The target is the class Ib ribonucleoside-diphosphate reductase assembly flavoprotein NrdI from Bacillaceae.

Target sequence: MKIYYYSIAGNIRRFLANCQLDAELLNASTIAAEPFVLVTNTLGFGEVPAPVAAFLRNNHRHLVAVASSGNRNWADNFARSADLISEQYNVPIILKFEMEGTPEDAKYFTERVRCIDETYRVK

Starting nanobody, numbered sequentially: QVQLQESGGGLVQAGGSLRVSCAASGRTFFLLMPAWFRQAPGKEREFLAAMDLRGRTTYGDSVRGRFTISRDYAKNSVDLQLDGLRPEDTAVYYCAASNLPYAPVRPERYAYWGQGTQVTVSS

This is the structural model for those sequences.
Amino acid sequence: MKIYYYSIAGNIRRFLANCQLDAELLNASTIAAEPFVLVTNTLGFGEVPAPVAAFLRNNHRHLVAVASSGNRNWADNFARSADLISEQYNVPIILKFEMEGTPEDAKYFTERVRCIDETYRVK
Amino acid sequence: QVQLQESGGGLVQAGGSLRVSCAASGRTFFLLMPAWFRQAPGKEREFLAAMDLRGRTTYGDSVRGRFTISRDYAKNSVDLQLDGLRPEDTAVYYCAASNLPYAPVRPERYAYWGQGTQVTVSS
């Protein structure tokens, strides 16, 4: 399963390394040619990072699911980028996690991605 | 996209039991949070039961101890066992699914809905 990510402070890169999953850092010009899962951070006011928003405007037809990191100190804005993306594109939220996530978060995300990949295998 | 189809409704005597089923289509249904609601004529839609993505169940107060939600991932289905039925349980029963990673009780938090199945409990 293809994974695109965006990370400002490295939390998501560390999360994905803990999952032992290959992923591609996105930018506004990235083209998705296959179904993908998105992992992104949330900006301080609960916002989707601008490069992620731009990427999704052109690639959302391949978006399968989203996960987001956040900081619980932001209360109602915790990992809210996932909510915004899910509402806009009608895709499930796999996981909201804090900072780089826990080992349990990594195990759960990895299992969900594996299950998604099984549904998209071409014979 | 996910589509939901209820079945198993019908007429049953007070004190009886009935099993309603929700068949889901869509390769990503396993990522969604399923729930059951009901609506009697002239009343608001009432939350009955939900199962979170870890398999934990939540029940509405009026049905706790009488209704049981279950999920079969192999069949891509969600069932509600209705025991100890009363005339006030008469309603249209709806299957729903949410993109959220937790079990909401409010109907507006659910993205997908079935057409409903009628359950009628005679005295």

All structures and outcomes here are computed predictions, untested by experiment.

Q: Binder Leu100, in CDR3, grazes target Asp83 and Ile93. Would the p.Leu100Tyr variant be predicted to bind more weakly than the starting design, or more strongly?

A: Probably neither; roughly equal. Tyrosine packs against both residues and hydrogen-bonds to target Glu87, but these contacts bring no evident benefit. The edit is dropped.

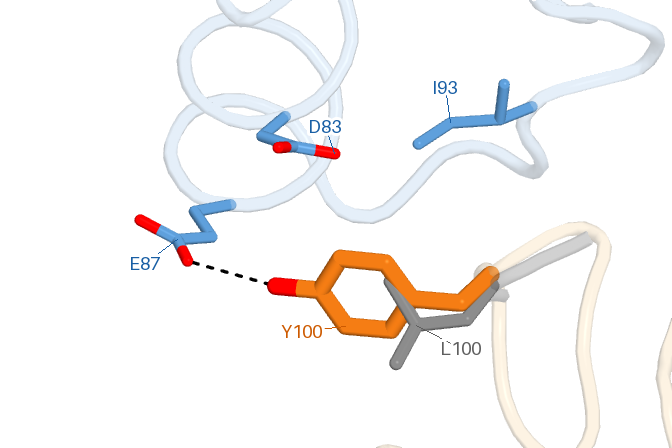
The p.Leu100Tyr edit, with the old side chain gray, the new one orange, and target Asp83, Glu87 and Ile93 blue. In every panel, a dashed line is a polar contact in that particular model; the description keeps to bonds found in a majority of the models.

Q: Binder Phe30, in CDR1, rests against the target helix at Arg112, Cys115 and Ile116. Classify predicted binding after p.Phe30Asp as increased, decreased or unchanged.

A: Decreased, greatly. The variant cannot be reliably placed on the target. A charged carboxylate probably suits this partly hydrophobic patch poorly, despite the nearby arginine.

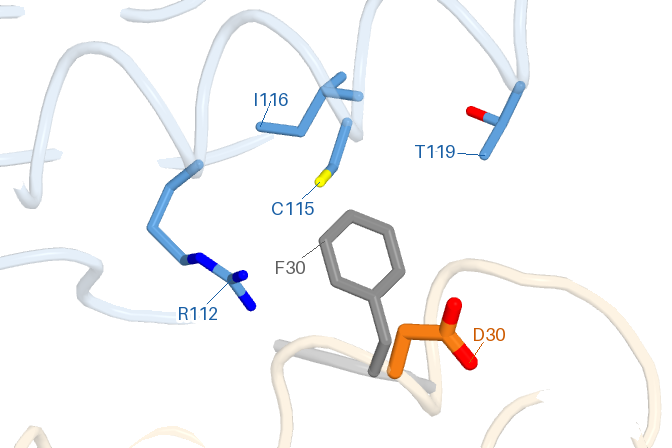
The p.Phe30Asp variant laid onto the earlier pose, beside target Arg112, Cys115, Ile116 and Thr119.

Q: In CDR3, binder Asn99 hydrogen-bonds to target Asn90, lies against Val91 and Pro92, and pairs backbones with Ile93. Binder Pro104 has no stable contact. Is p.Asn99Arg + p.Pro104Gly enhancing, neutral or detrimental for predicted affinity?

A: Strongly detrimental. Arg99 keeps those partners and adds hydrogen bonds to target Ser86, while Gly104 stays unengaged, so the contacts do not explain the loss. Arginine's bulk or glycine's flexibility could be responsible.

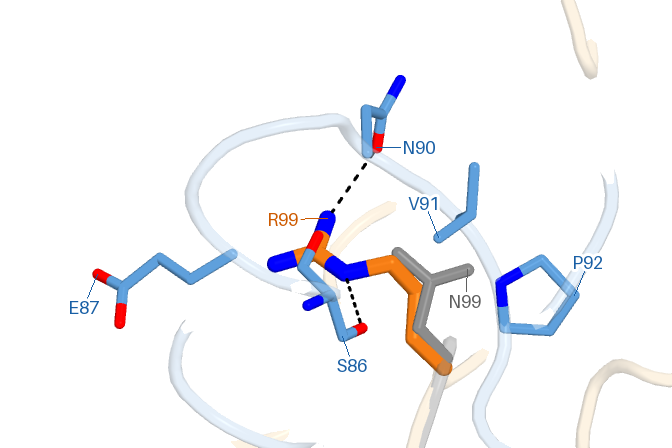
The p.Asn99Arg edit beside target Ser86, Asn90, Val91 and Pro92.

Q: Binder Tyr112, in CDR3, hydrogen-bonds to target Asn90. Is predicted binding improved by p.Tyr112Asn?

A: It appears not; little changes. Asparagine only brushes Asn90, suggesting that the ring and its hydrogen bond are dispensable. The starting design remains the running best.

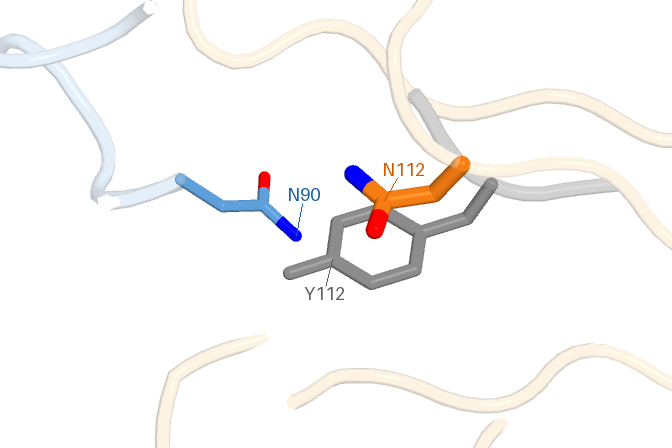
The p.Tyr112Asn edit beside target Asn90.

Q: Binder Arg109, in CDR3, makes no lasting target contact. Would you kindly say whether p.Arg109Lys is predicted to improve on the running best?

A: Yes, an improvement, and it is carried forward. Lysine makes no lasting contact either, but binder Leu53 now meets target Tyr108. The effect may be indirect, through loop positioning.

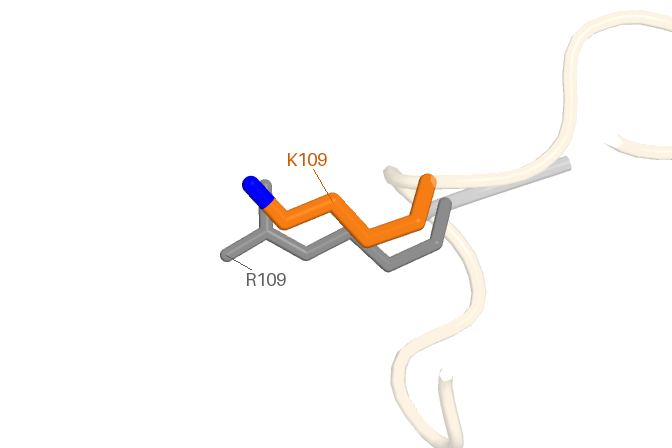
The p.Arg109Lys edit, with no target residue near enough to draw.

Q: Binder Leu53, in CDR2, leans on target Tyr108, while binder Leu100 skims target Asp83 and Ile93. If p.Leu53Ala + p.Leu100Gln were the only difference from the running best, would predicted binding remain the same?

A: No, it would increase, and both edits are kept. Each new residue retains its predecessor's contacts, while binder Leu31 loses target Arg112. The contacts do not explain the gain, and neither edit can be credited alone.

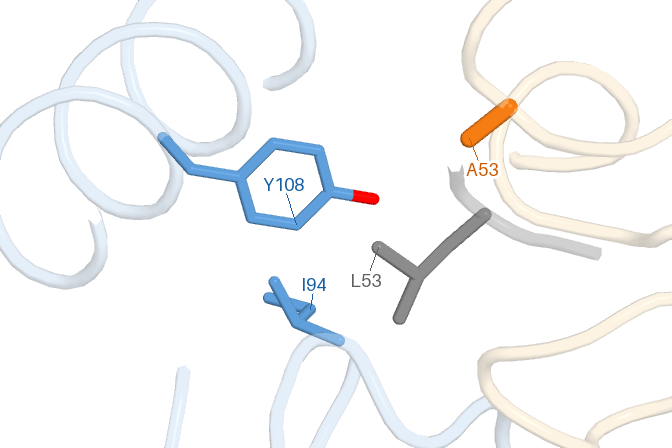
The p.Leu53Ala edit beside target Ile94 and Tyr108.

Q: Binder Phe30 now covers target Arg112, Cys115, Ile116 and Thr119, and binder Pro101, in CDR3, touches target Ile93. Would p.Phe30Tyr + p.Pro101Leu be expected to bind more weakly than the running best, or more strongly?

A: Far more weakly, most likely. Tyr30 hydrogen-bonds to target Arg112 but leaves Ile116 and Thr119, while Leu101 spreads along target residues Ile93 to Lys96. Binder Leu31 and Ala53 also gain contacts. The added hydroxyl or the loss of proline's rigidity may outweigh these gains.

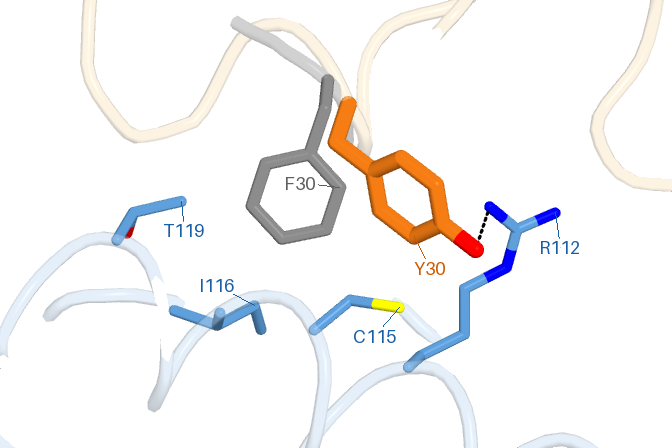
The p.Phe30Tyr edit beside target Arg112, Cys115, Ile116 and Thr119.

Q: Binder Arg27, in CDR1, hydrogen-bonds to the backbone of target Thr119 and lies against Tyr120. Binder Asn99 holds the target loop from Asn90 to Ile93. Classify predicted binding after p.Arg27Trp + p.Asn99Trp as increased, decreased or unchanged.

A: Decreased, sharply. No trustworthy bound arrangement emerges. Bulky indoles may be unable to reproduce the polar contacts, though either edit could be the main cause.

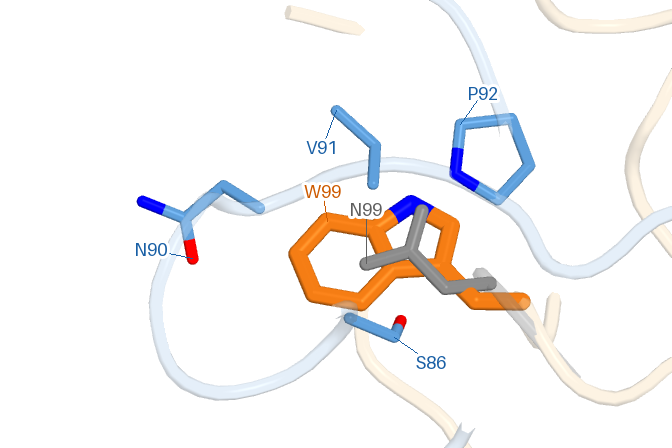
The p.Asn99Trp edit beside target Ser86, Asn90, Val91 and Pro92.

Q: Binder Arg27 still engages target Thr119 and Tyr120 in the running best. Classify the effect of p.Arg27Tyr on modelled affinity: enhancing, neutral or detrimental?

A: Detrimental. Tyrosine touches Thr119 but loses both the hydrogen bond and the Tyr120 contact. Arginine's long, flexible side chain probably reaches the backbone carbonyl at this helix end more easily.

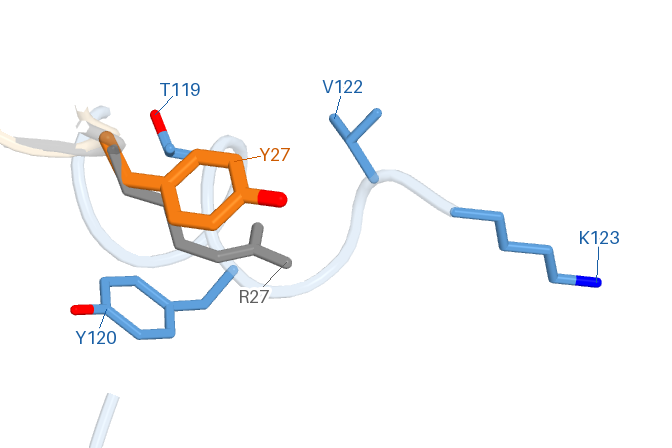
The p.Arg27Tyr edit beside target Thr119, Tyr120, Val122 and Lys123.

Q: Binder Phe30 lies across target Arg112, Cys115, Ile116 and Thr119. Is this binder predicted to be improved by p.Phe30Pro?

A: It appears so, and the edit is kept. The aromatic packing gives way to a hydrogen bond from the Pro30 backbone to target Arg112. The backbone of binder Arg27 bonds to target Thr119, and binder Thr28 and Leu31 reach target Pro92 and Ile94, respectively. Proline plausibly shapes CDR1 so that its neighbors fit better.

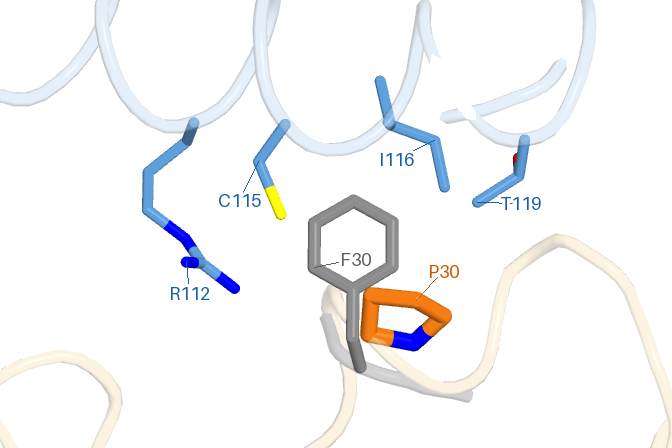
The p.Phe30Pro edit beside target Arg112, Cys115, Ile116 and Thr119.

Q: Binder Leu31 nestles among target Pro92, Ile94, Arg112 and Ile116, and binder Tyr112 hydrogen-bonds to target Asn90. Could you tell me whether p.Leu31Lys + p.Tyr112Arg is predicted to improve on the running best?

A: No, a large step backward, with no dependable model of the complex. Placing lysine's charge in a mostly hydrophobic site beside an arginine is a likely cause, although the second edit may contribute.

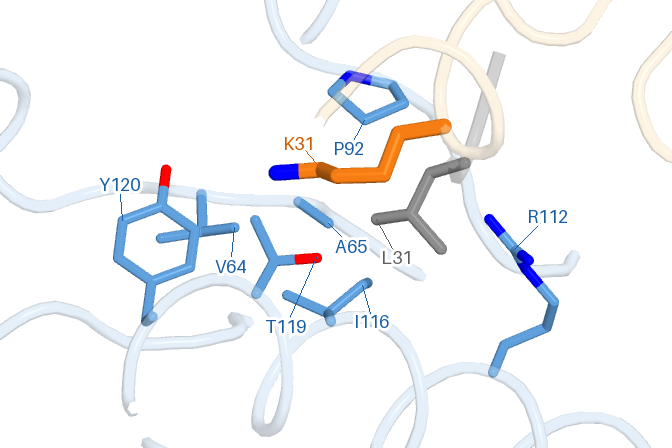
The p.Leu31Lys edit among target residues including Pro92, Arg112 and Ile116.

Q: Binder Thr28, in CDR1, sits against target Pro92. If p.Thr28Leu were the only difference from the running best, would computed binding remain the same?

A: No, it would decrease greatly. Leucine still touches Pro92, but the backbone of binder Arg27 loses its bond to target Thr119, and binder Leu31 and Ala53 part from target Ile94 and Arg112, respectively. The larger side chain may push CDR1 out of position.

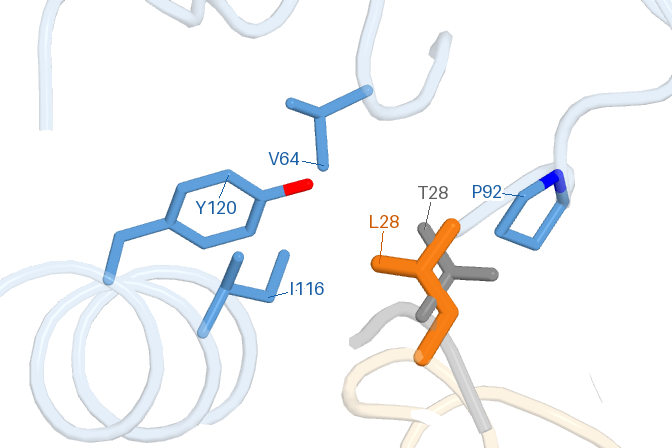
The p.Thr28Leu edit beside target Val64, Pro92, Ile116 and Tyr120.

Q: Binder Tyr112 forms a hydrogen bond with target Asn90. Would the p.Tyr112Trp variant be predicted to bind more weakly than the running best, or more strongly?

A: More weakly, most likely. Tryptophan merely rests against Asn90, and binder Asn99 trades target Asn90, Val91 and Pro92 for a hydrogen bond to Ser86. Since asparagine was tolerated at binder position 112, disturbing Asn99 probably matters more than losing tyrosine's bond.

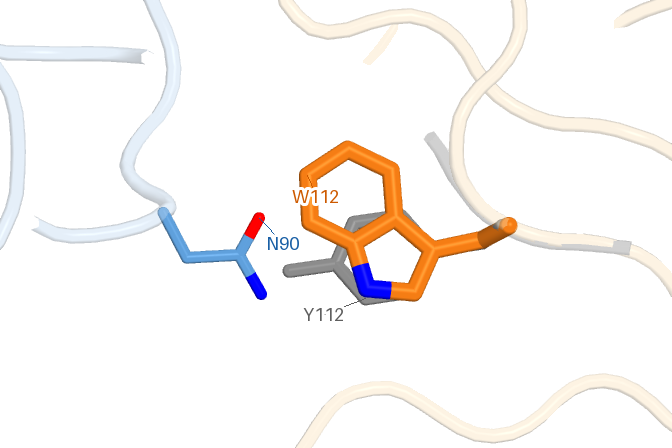
The p.Tyr112Trp edit beside target Asn90.

Q: Binder Pro30 hydrogen-bonds through its backbone to target Arg112. Classify expected binding after p.Pro30Arg as increased, decreased or unchanged.

A: Decreased. Arg30 lies against target Thr119 instead. Binder Arg27 loses its backbone bond and its contact with target Tyr120, binder Thr28 moves from target Pro92 to Tyr120, and binder Leu31 gains contacts with target Arg112 and Cys115. This reshuffling supports the idea that proline organizes the loop.

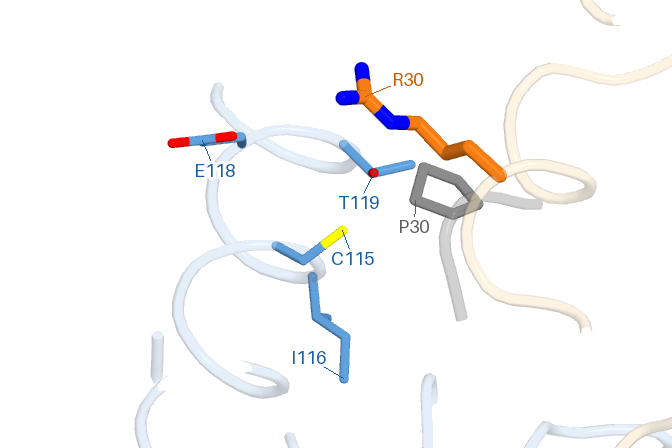
The p.Pro30Arg edit beside target Cys115, Ile116, Glu118 and Thr119.

Q: Binder Gln100 lightly contacts target Asp83 and Ile93. Classify the effect of p.Gln100Val on predicted affinity: enhancing, neutral or detrimental?

A: Detrimental. Valine has no persistent target contact, and binder Ala53 loses target Arg112. Unlike leucine, tyrosine and glutamine, valine is short and branches next to the backbone, which may limit its reach or alter CDR3's shape.

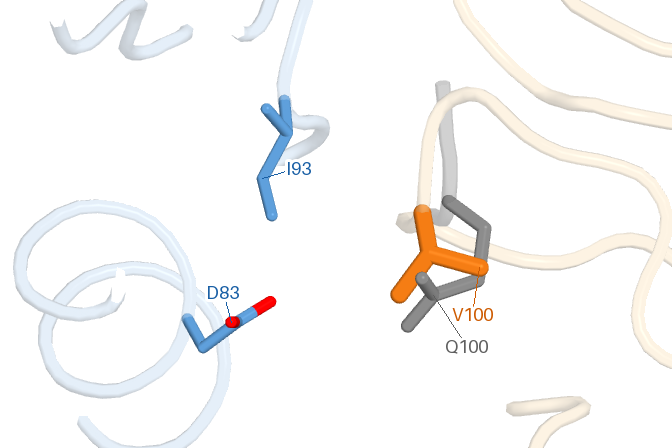
The p.Gln100Val edit beside target Asp83 and Ile93.

The best design overall carries p.Phe30Pro + p.Leu53Ala + p.Leu100Gln + p.Arg109Lys and is predicted to bind far better than the starting nanobody.

Final sequence: QVQLQESGGGLVQAGGSLRVSCAASGRTFPLLMPAWFRQAPGKEREFLAAMDARGRTTYGDSVRGRFTISRDYAKNSVDLQLDGLRPEDTAVYYCAASNQPYAPVRPEKYAYWGQGTQVTVSS

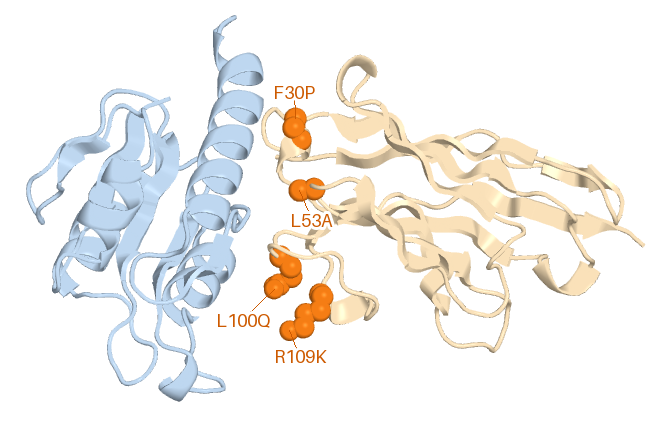
The final complex, with the target pale blue, the binder pale orange and the changed side chains as orange spheres.

The predictions favor a binder whose CDR1 fits closely against target Pro92, Ile94 and the helix from Arg112 to Tyr120. On the binder, that means a long hydrogen-bond donor in Arg27, a compact Thr28, a rigid Pro30 and, probably, hydrophobic Leu31 and Leu32. In CDR3, Asn99 and Pro101 hold the target loop from Asn90 to Ile93, though neither was edited alone. Binder position 112 accepts tyrosine or asparagine, position 100 prefers glutamine to valine, and position 109 prefers lysine to arginine. In CDR2, Ala53 and Arg54 rest against target Tyr108.

The predictions disfavor charge at binder position 30 and probably 31, an aromatic ring at 27, and extra bulk at 28, 112 and possibly 99. Added contacts alone are a poor guide, and an edit is better judged by how well the whole loop sits on the target.